# Mutating a nanobody against a phosphodiester glycosidase domain

The site on this phosphodiester glycosidase domain-containing protein posed a mixed chemical problem. A tryptophan and several aliphatic side chains lay among charged residues and accessible backbone groups, so a binder had to cover nonpolar surface while leaving the polar groups with water or a hydrogen-bond partner.

The target sequence, possibly one domain of the full protein: MRRALLFLALTACLNACTPIQALEVSTPVWGGSSYTVTTLDISRDALKLYWKNPQTGQPFLRFQTLRTYLAGRGETLLFATNSGIYTPQFAPLGLHVEGGKNLTRLNNARSGPGGGNFALRPNGVFWIQGSKAGIMETDAYRDSDLTPDYAAQSGPLLVSGGQIHPEFNEGSTSFKLRSGVGVCKGGPGGKMLVKFAISASPVNFYTFATFFRDALGCPDALYLDGSISALYTPDLGDGQWVNFAGMWAVTSKR

The starting binder, a 124-residue nanobody (VHH): EVQLVESGGGLVQPGGSLTLSCAASGFIDNVIVMAWYRQAPGKKRELVAGILDTGNTLYMDSVKGRFTISRDNAKNSVYLQMNSLRAEDTAVYYCATSKKFPLNPGNPKAWDLWGQGTLVTVSS

Folding the sequences together gives this model.
Amino acid sequence: MRRALLFLALTACLNACTPIQALEVSTPVWGGSSYTVTTLDISRDALKLYWKNPQTGQPFLRFQTLRTYLAGRGETLLFATNSGIYTPQFAPLGLHVEGGKNLTRLNNARSGPGGGNFALRPNGVFWIQGSKAGIMETDAYRDSDLTPDYAAQSGPLLVSGGQIHPEFNEGSTSFKLRSGVGVCKGGPGGKMLVKFAISASPVNFYTFATFFRDALGCPDALYLDGSISALYTPDLGDGQWVNFAGMWAVTSKR
Amino acid sequence: EVQLVESGGGLVQPGGSLTLSCAASGFIDNVIVMAWYRQAPGKKRELVAGILDTGNTLYMDSVKGRFTISRDNAKNSVYLQMNSLRAEDTAVYYCATSKKFPLNPGNPKAWDLWGQGTLVTVSS
């Protein structure tokens, strides 16, 4: 009788409405900033990469457009953020993989004058394959046999194998709003977790990297964007300041 | 302590134009974002436009193409040029500032400092 009542209550909820499932979001403080941190378990949370709307052939550009497309497919957008740097034509600057297909190729360019943060080697690739996620340095990714379902290249690497990027200076006065992704310890049974973080105040790269390594427990972390970042959750809404090309997103089915 | 003071509100005919101004009464360090909100009678306060210290802007859909936000970083002043005004634009307009990036700029609690408001009436 008790299990049947619980089943009927859950069935009524599923038939009448889809329960809104919030992802784990926290707001830790580190190095003079608070951060919004979204924590994902890839074995449970459907993290995917989006760029172009299959119905129109045009980039989504905005979380609202992506959310509308997903709703038409019976999916709820739970989380979205920008996946990295893009061209003026809203194309990914480096590798972008959706559904196992390389839509843009790996960018092998070496750092040089005017190359920006992306070209500050080492840079890397955040990837999803099945229920696993990882971050690889660009040359290691190129030389690997990895065939991810989703992947995006960005840079610089913040943390690689527990080591802070060699060009980061603790005393740097280059303070920016920053966003990044880490592959982090602390999952059940030793499972790795994915954590996306965005700073509320300007921080330098060294502080941001130590946030991932030391506060979040991430032996690997990758920079996504500095000057303009955006985050969608149902609680935060569509507070997007600029158009994006690639978007990391978590969805759920109705 | 420091206050934001709006000016430039008033009565205008449909299709007309107004420029709203907002200035701080004193020094505010490291203002990252400035915005205009509006509140029509009986409605919630809503975001109209925002502007970052980098110059990047955000507009609500109903005002895009008609309104232009700008700022003077040296003065910590923000402006709203309103063109092609309609009866639906009638509201009290407020400026707001934050020293932190507002992930939800539509939430009034995301802002550190608010002005007292200036009334815009578009008479049809």

Residues were numbered sequentially along each chain, without an antibody numbering scheme. All structures and changes in binding came from computation, and none was measured.

In the starting model, the binder's CDR3 loop lay across target T36, L177, I198, A200, L231 and L236, while residues from all three CDRs met target W241. Each design was made from the incumbent, the best design so far, and compared with it.

## Design 1: F101T

F101T in CDR3 ranked worse than the starting design and was dropped. The phenylalanine had rested against target L177, I198, S229 and W241, with its backbone hydrogen-bonded to that of A200. The mutant could not be placed reliably on the target. Threonine, short, polar and branched near the backbone, was probably a poor match for this largely nonpolar patch.

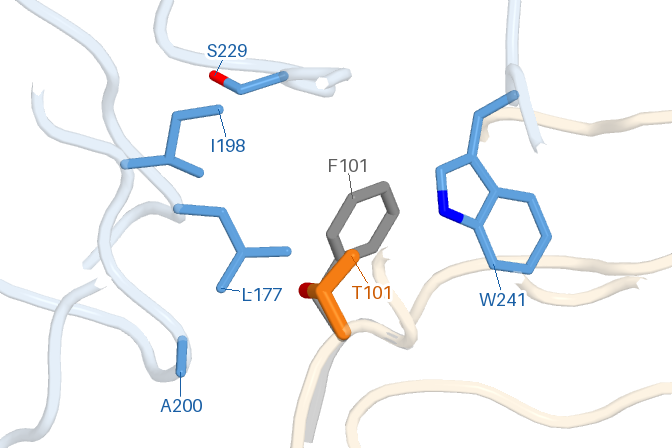
F101T is shown with the old side chain in gray, the new one in orange and target L177, I198, A200, S229 and W241 in blue. These views use one predicted model apiece and draw its polar contacts as dashes; only those that persist from model to model count as bonds in the text.

## Design 2: L103H

The predicted effect of L103H, also in CDR3, was negative. Leucine had nestled among target T36, I198, L231 and L236, and the histidine variant gave no dependable model of the complex. A polar imidazole would plausibly lose its water in these mostly aliphatic surroundings and gain little in return. Leucine stayed.

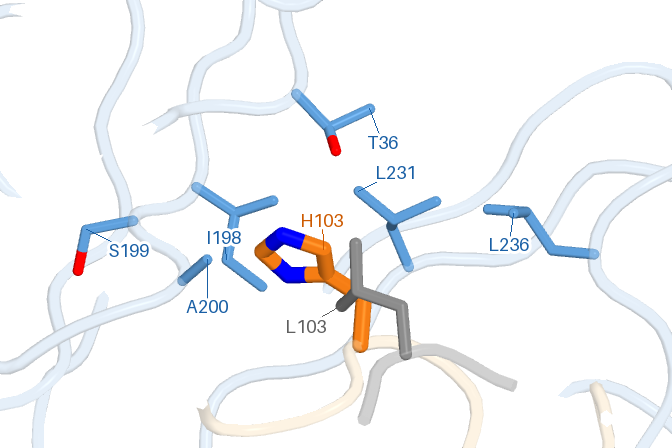
L103H is shown with target T36, I198, S199, A200, L231 and L236.

## Design 3: L103G

With L103G, the nanobody was predicted to bind worse, and the incumbent stood. Glycine removed the side chain that had reached target T36, I198, L231 and L236, and the resulting pose was uncertain. Lost nonpolar packing was the simplest explanation, although a more flexible CDR3 could also have contributed.

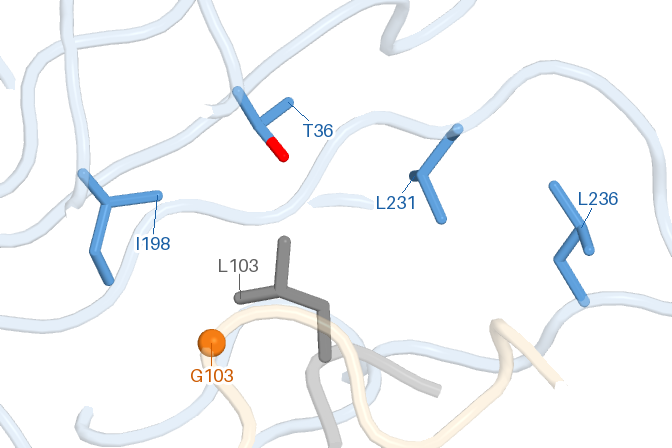
L103G appears beside target T36, I198, L231 and L236.

## Design 4: F101L

F101L ranked about level with the incumbent and was not adopted. Leucine kept the packing against target L177 and the backbone hydrogen bond with A200, while giving up the ring's contacts with I198, S229 and W241. The aromatic ring therefore seemed dispensable, provided that a hydrophobic side chain of reasonable length took its place.

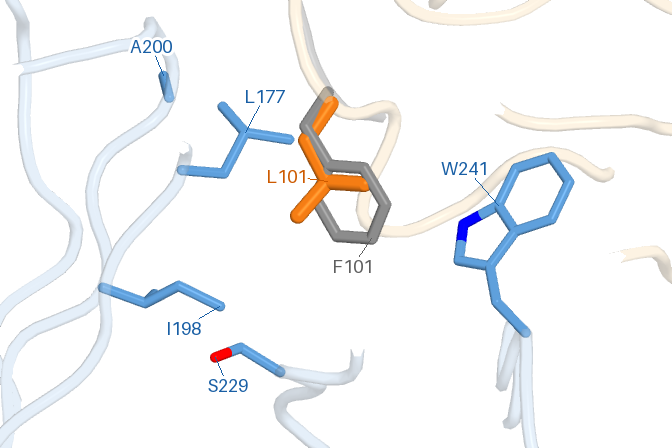
F101L is drawn among target L177, I198, A200, S229 and W241.

## Design 5: P105Y

The CDR3 mutation P105Y left predicted binding essentially unchanged, so proline remained. It had lain against target G239 and W241, whereas tyrosine lay against D238 and G239. Elsewhere, binder F101 lost its contact with target S229. The position apparently had room for a large neutral residue, with the new packing perhaps making up for the old.

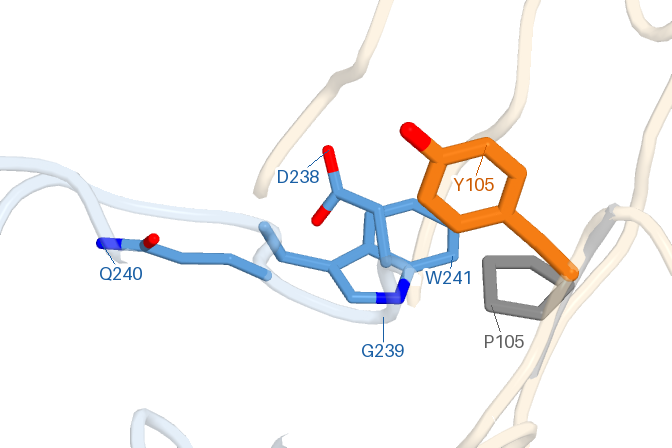
P105Y is shown alongside target D238, G239, Q240 and W241.

## Design 6: P105E

P105E ranked worse and was set aside. No trustworthy pose emerged to show what replaced proline's contacts with target G239 and W241. Since tyrosine had been tolerated, losing the proline ring was unlikely to be the whole cause. Repulsion between glutamate and the nearby target D238 was a reasonable inference.

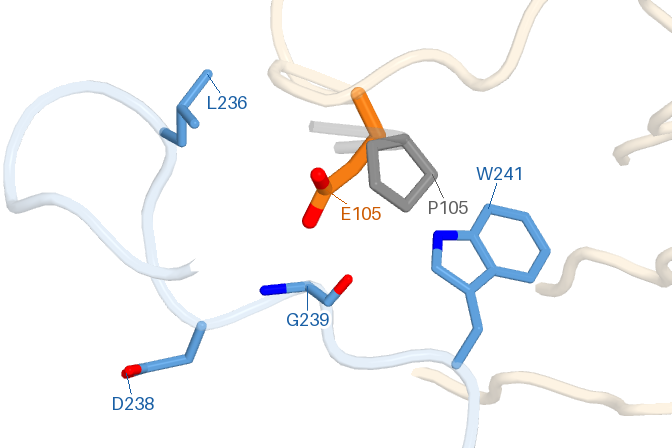
P105E appears with target L236, D238, G239 and W241.

## Design 7: G50S

In CDR2, G50S had a negative predicted effect, and glycine was retained. It had only grazed target W241, and the serine variant could not be positioned with confidence. So faint a contact explained little, but the absence of a side chain may have been what left room for the tryptophan and the binder residues around it.

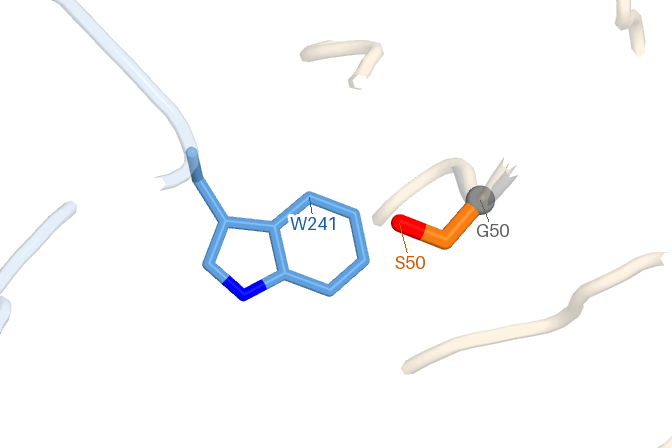
The G50S variant is overlaid on the earlier design's pose, beside target W241.

## Design 8: L58D

The design carrying L58D in CDR2 was predicted to bind worse and was discarded. Leucine had leaned on target W241, while the binding geometry with aspartate remained unresolved. A short, strongly hydrated carboxylate side chain probably could not replace the hydrocarbon surface that leucine offered the indole.

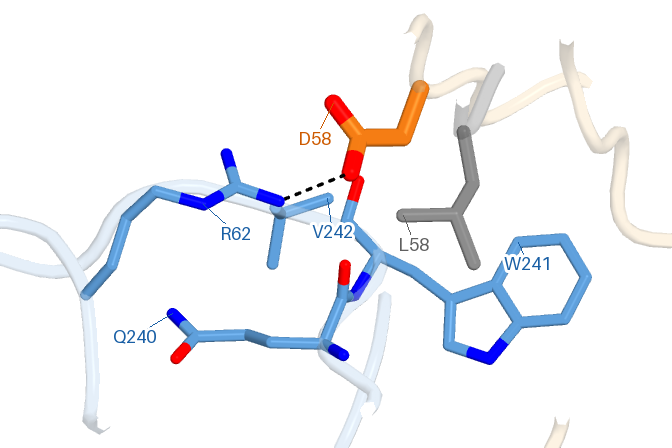
L58D is drawn with target R62, Q240, W241 and V242.

## Design 9: N104G

N104G in CDR3 made no appreciable difference to the ranking. Asparagine had packed against target L236 and hydrogen-bonded to its backbone, whereas glycine merely brushed that residue. The contact between binder F101 and target S229 also disappeared. The hydrogen bond seemed to be worth little, as is common when water can substitute. The starting design remained the incumbent.

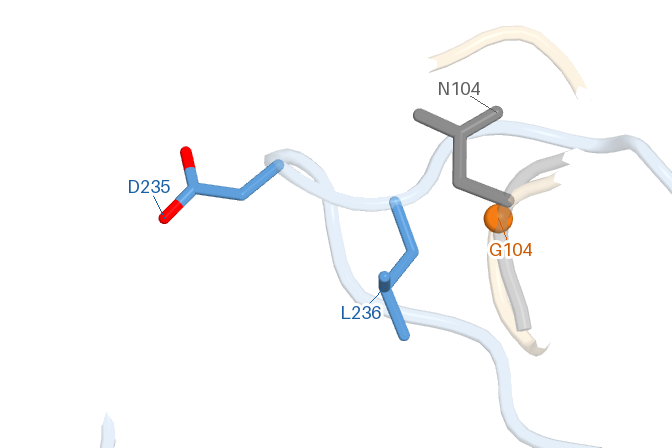
N104G is shown next to target D235 and L236.

## Design 10: G106R

G106R in CDR3 ranked far better and became the incumbent. Glycine had made no persistent contact with the target, while arginine reached out to hydrogen-bond with the backbone of target D238. The gain came despite the like charge of target R62 close by, and despite binder F101 losing contact with target S229 and binder P102 with target W241. The new polar anchor probably outweighed those costs, though replacing glycine might also have steadied the loop.

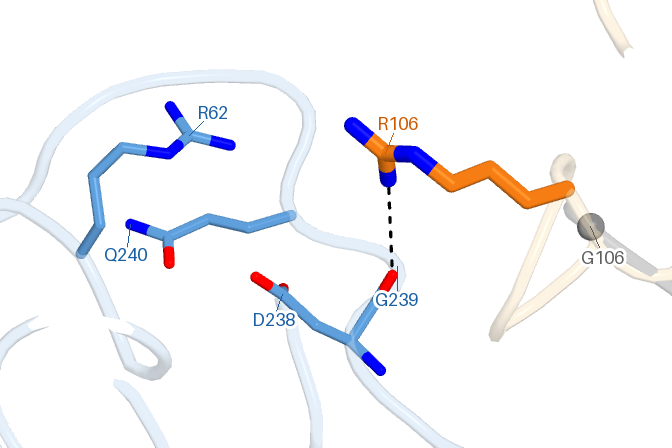
G106R appears with target R62, D238, G239 and Q240.

## Design 11: G50E

On the G106R background, the predicted effect of G50E was strongly negative, and it was rejected. Glycine's slight contact with target W241 gave way to a complex too uncertain to interpret. Taken with the serine result, this suggested little room for a side chain here, and glutamate would have added the cost of burying a charge.

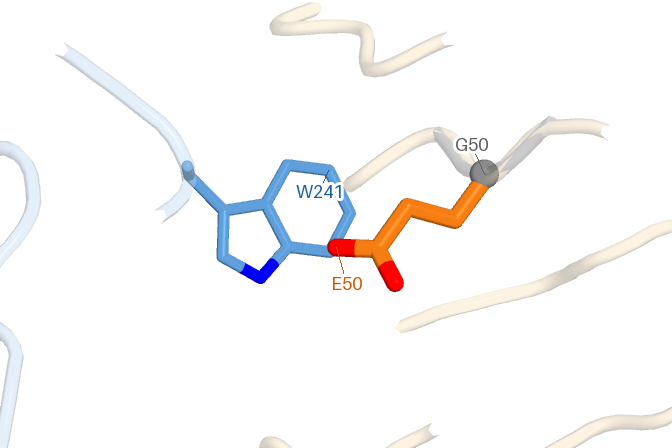
The G50E variant is superposed on the earlier design's pose, with target W241.

## Design 12: F101P

F101P ranked far worse and was not kept. In the incumbent, phenylalanine had contacted target L177, A200 and W241 and shared a backbone hydrogen bond with A200. Proline retained only the W241 contact, and the binder shifted. Binder I32, K100 and L103 came away from target P202, A200 and T36, respectively, although binder P102 gained a hydrogen bond from its backbone to W241. Proline lacks an amide hydrogen and restricts backbone angles, which plausibly broke the pairing with A200 and displaced the loop.

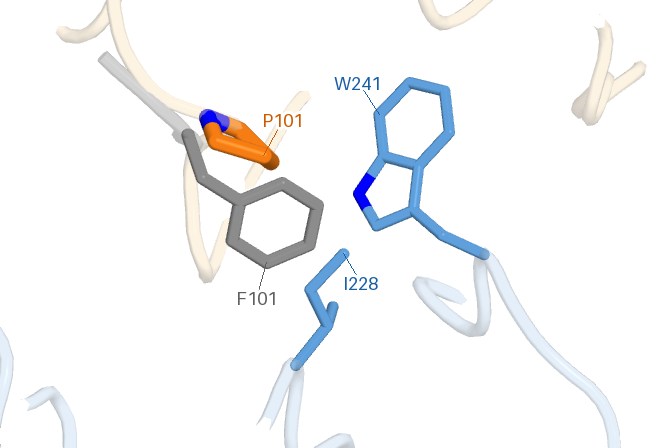
F101P is shown with target I228 and W241, the old binder overlaid on the new pose.

## Design 13: L58K

L58K was predicted to bind worse, leaving the incumbent in place. Like leucine, lysine packed against target W241, and it added a salt bridge with D238 and a hydrogen bond to the backbone of Q240. It also brought a positive charge near target R62. That repulsion and the cost of partly dehydrating the amine may have exceeded the value of the added bonds.

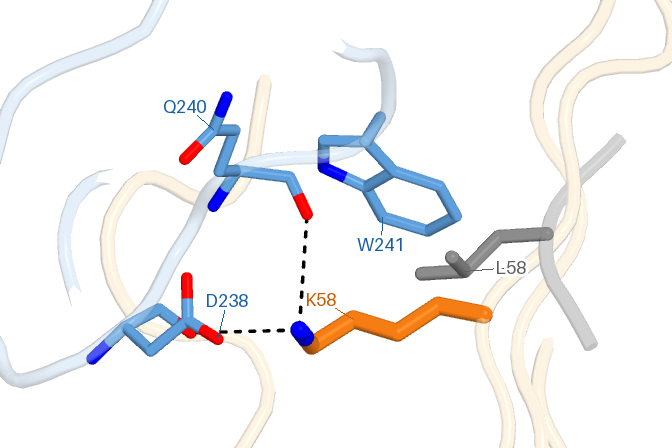
L58K is drawn beside target D238, Q240 and W241.

## Design 14: K100N

The CDR3 mutation K100N ranked worse, so lysine stayed. Both residues packed against target A200, and the contacts did not account for the difference. Lysine's longer hydrocarbon stem or its charge might have mattered, but this design could not distinguish the two.

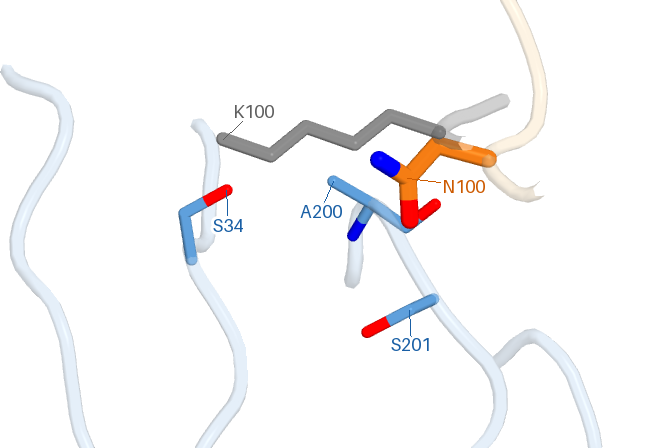
K100N appears with target S34, A200 and S201.

## Design 15: F101M

F101M had a positive predicted effect and joined G106R in the incumbent. Methionine preserved the packing against target L177 and W241 and the backbone hydrogen bond with A200, though it no longer packed against A200. Nearby, binder L103 gained a backbone-to-backbone hydrogen bond with target G239 while leaving I198 and L231, and binder N104 stopped packing against target L236. The flexible, unbranched side chain may have let CDR3 settle more comfortably while still covering the nonpolar patch.

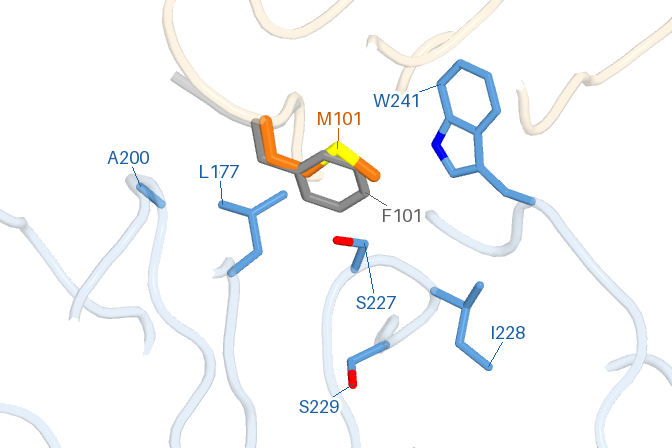
F101M is shown among target L177, A200, S227, I228, S229 and W241.

## Design 16: L58F

L58F ranked worse than the F101M/G106R incumbent and was dropped. Phenylalanine met target W241 as leucine had, and binder L52 picked up a contact with target S227, but the backbone hydrogen bond between binder L103 and target G239 was lost. Hydrophobicity alone seemed insufficient here, and the larger, flatter ring may have fitted less well against the tryptophan.

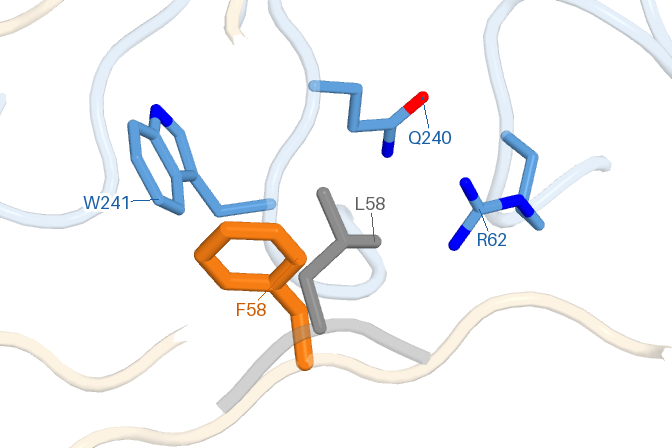
L58F is drawn with target R62, Q240 and W241.

## Design 17: N56V

With N56V in CDR2, the nanobody was predicted to bind better, and the mutation was kept. In the incumbent, asparagine had only skimmed target I228, W241 and V242, whereas valine packed against W241. A small nonpolar side chain probably suited these hydrophobic neighbors better than an amide. The hydrogen bond between binder L103 and target G239 vanished here too, suggesting that it was not essential.

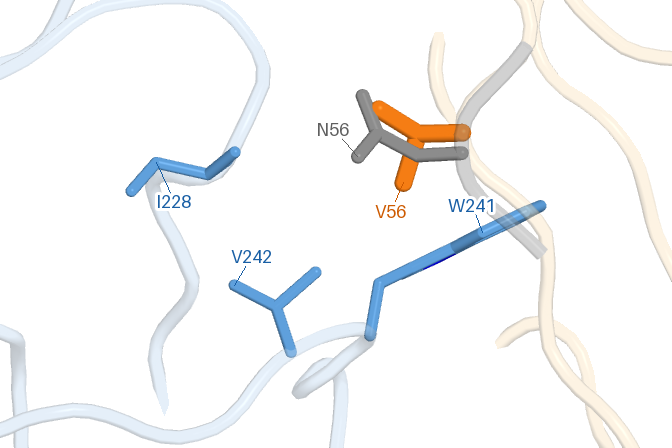
N56V appears beside target I228, W241 and V242.

## The final design: N56V/F101M/G106R

The best design overall carried N56V/F101M/G106R. It ranked far better than the start, and its interface was predicted with confidence.

Its sequence: EVQLVESGGGLVQPGGSLTLSCAASGFIDNVIVMAWYRQAPGKKRELVAGILDTGVTLYMDSVKGRFTISRDNAKNSVYLQMNSLRAEDTAVYYCATSKKMPLNPRNPKAWDLWGQGTLVTVSS

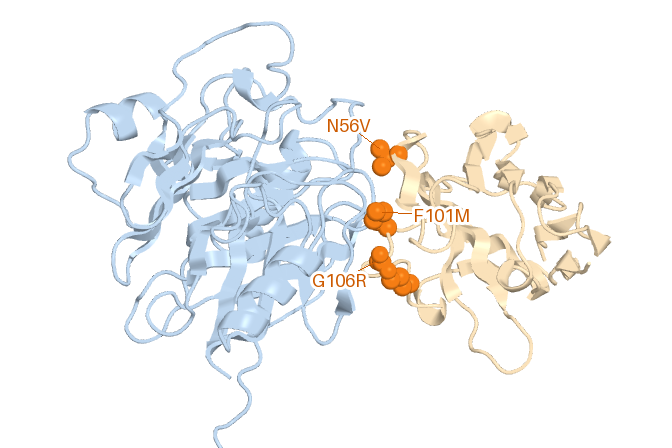
The whole final complex is shown with the target in pale blue, the binder in pale orange and the N56V/F101M/G106R side chains as orange spheres.

## What this target wanted from a binder

The predictions favored a nonpolar collar around target W241, formed in the final model by binder V33, L52, V56, L58, M101 and P105. Valine was preferred to asparagine at binder position 56, and leucine at 58 outranked acidic, basic and aromatic alternatives. Glycine was favored at 50, probably for the space it left.

Along CDR3, the predictions favored a sizable hydrophobic residue at 101, with methionine the best tried, reaching target L177 while its backbone paired with A200. Binder I32 also met target L177 and P202, but was never varied. Lysine was preferred to asparagine at 100, and leucine to histidine or glycine at 103, where it covered target T36 and L236. Positions 104 and 105 were more forgiving, accepting glycine and tyrosine, respectively. The largest predicted gain came from arginine at 106, which reached the backbone of target D238.

The changes to avoid, by these predictions, were proline or threonine at binder position 101, a polar or missing side chain at 103, an acid at 105, an added side chain at 50, and charge or aromatic bulk at 58, even when the substitution brought new hydrogen bonds or a salt bridge.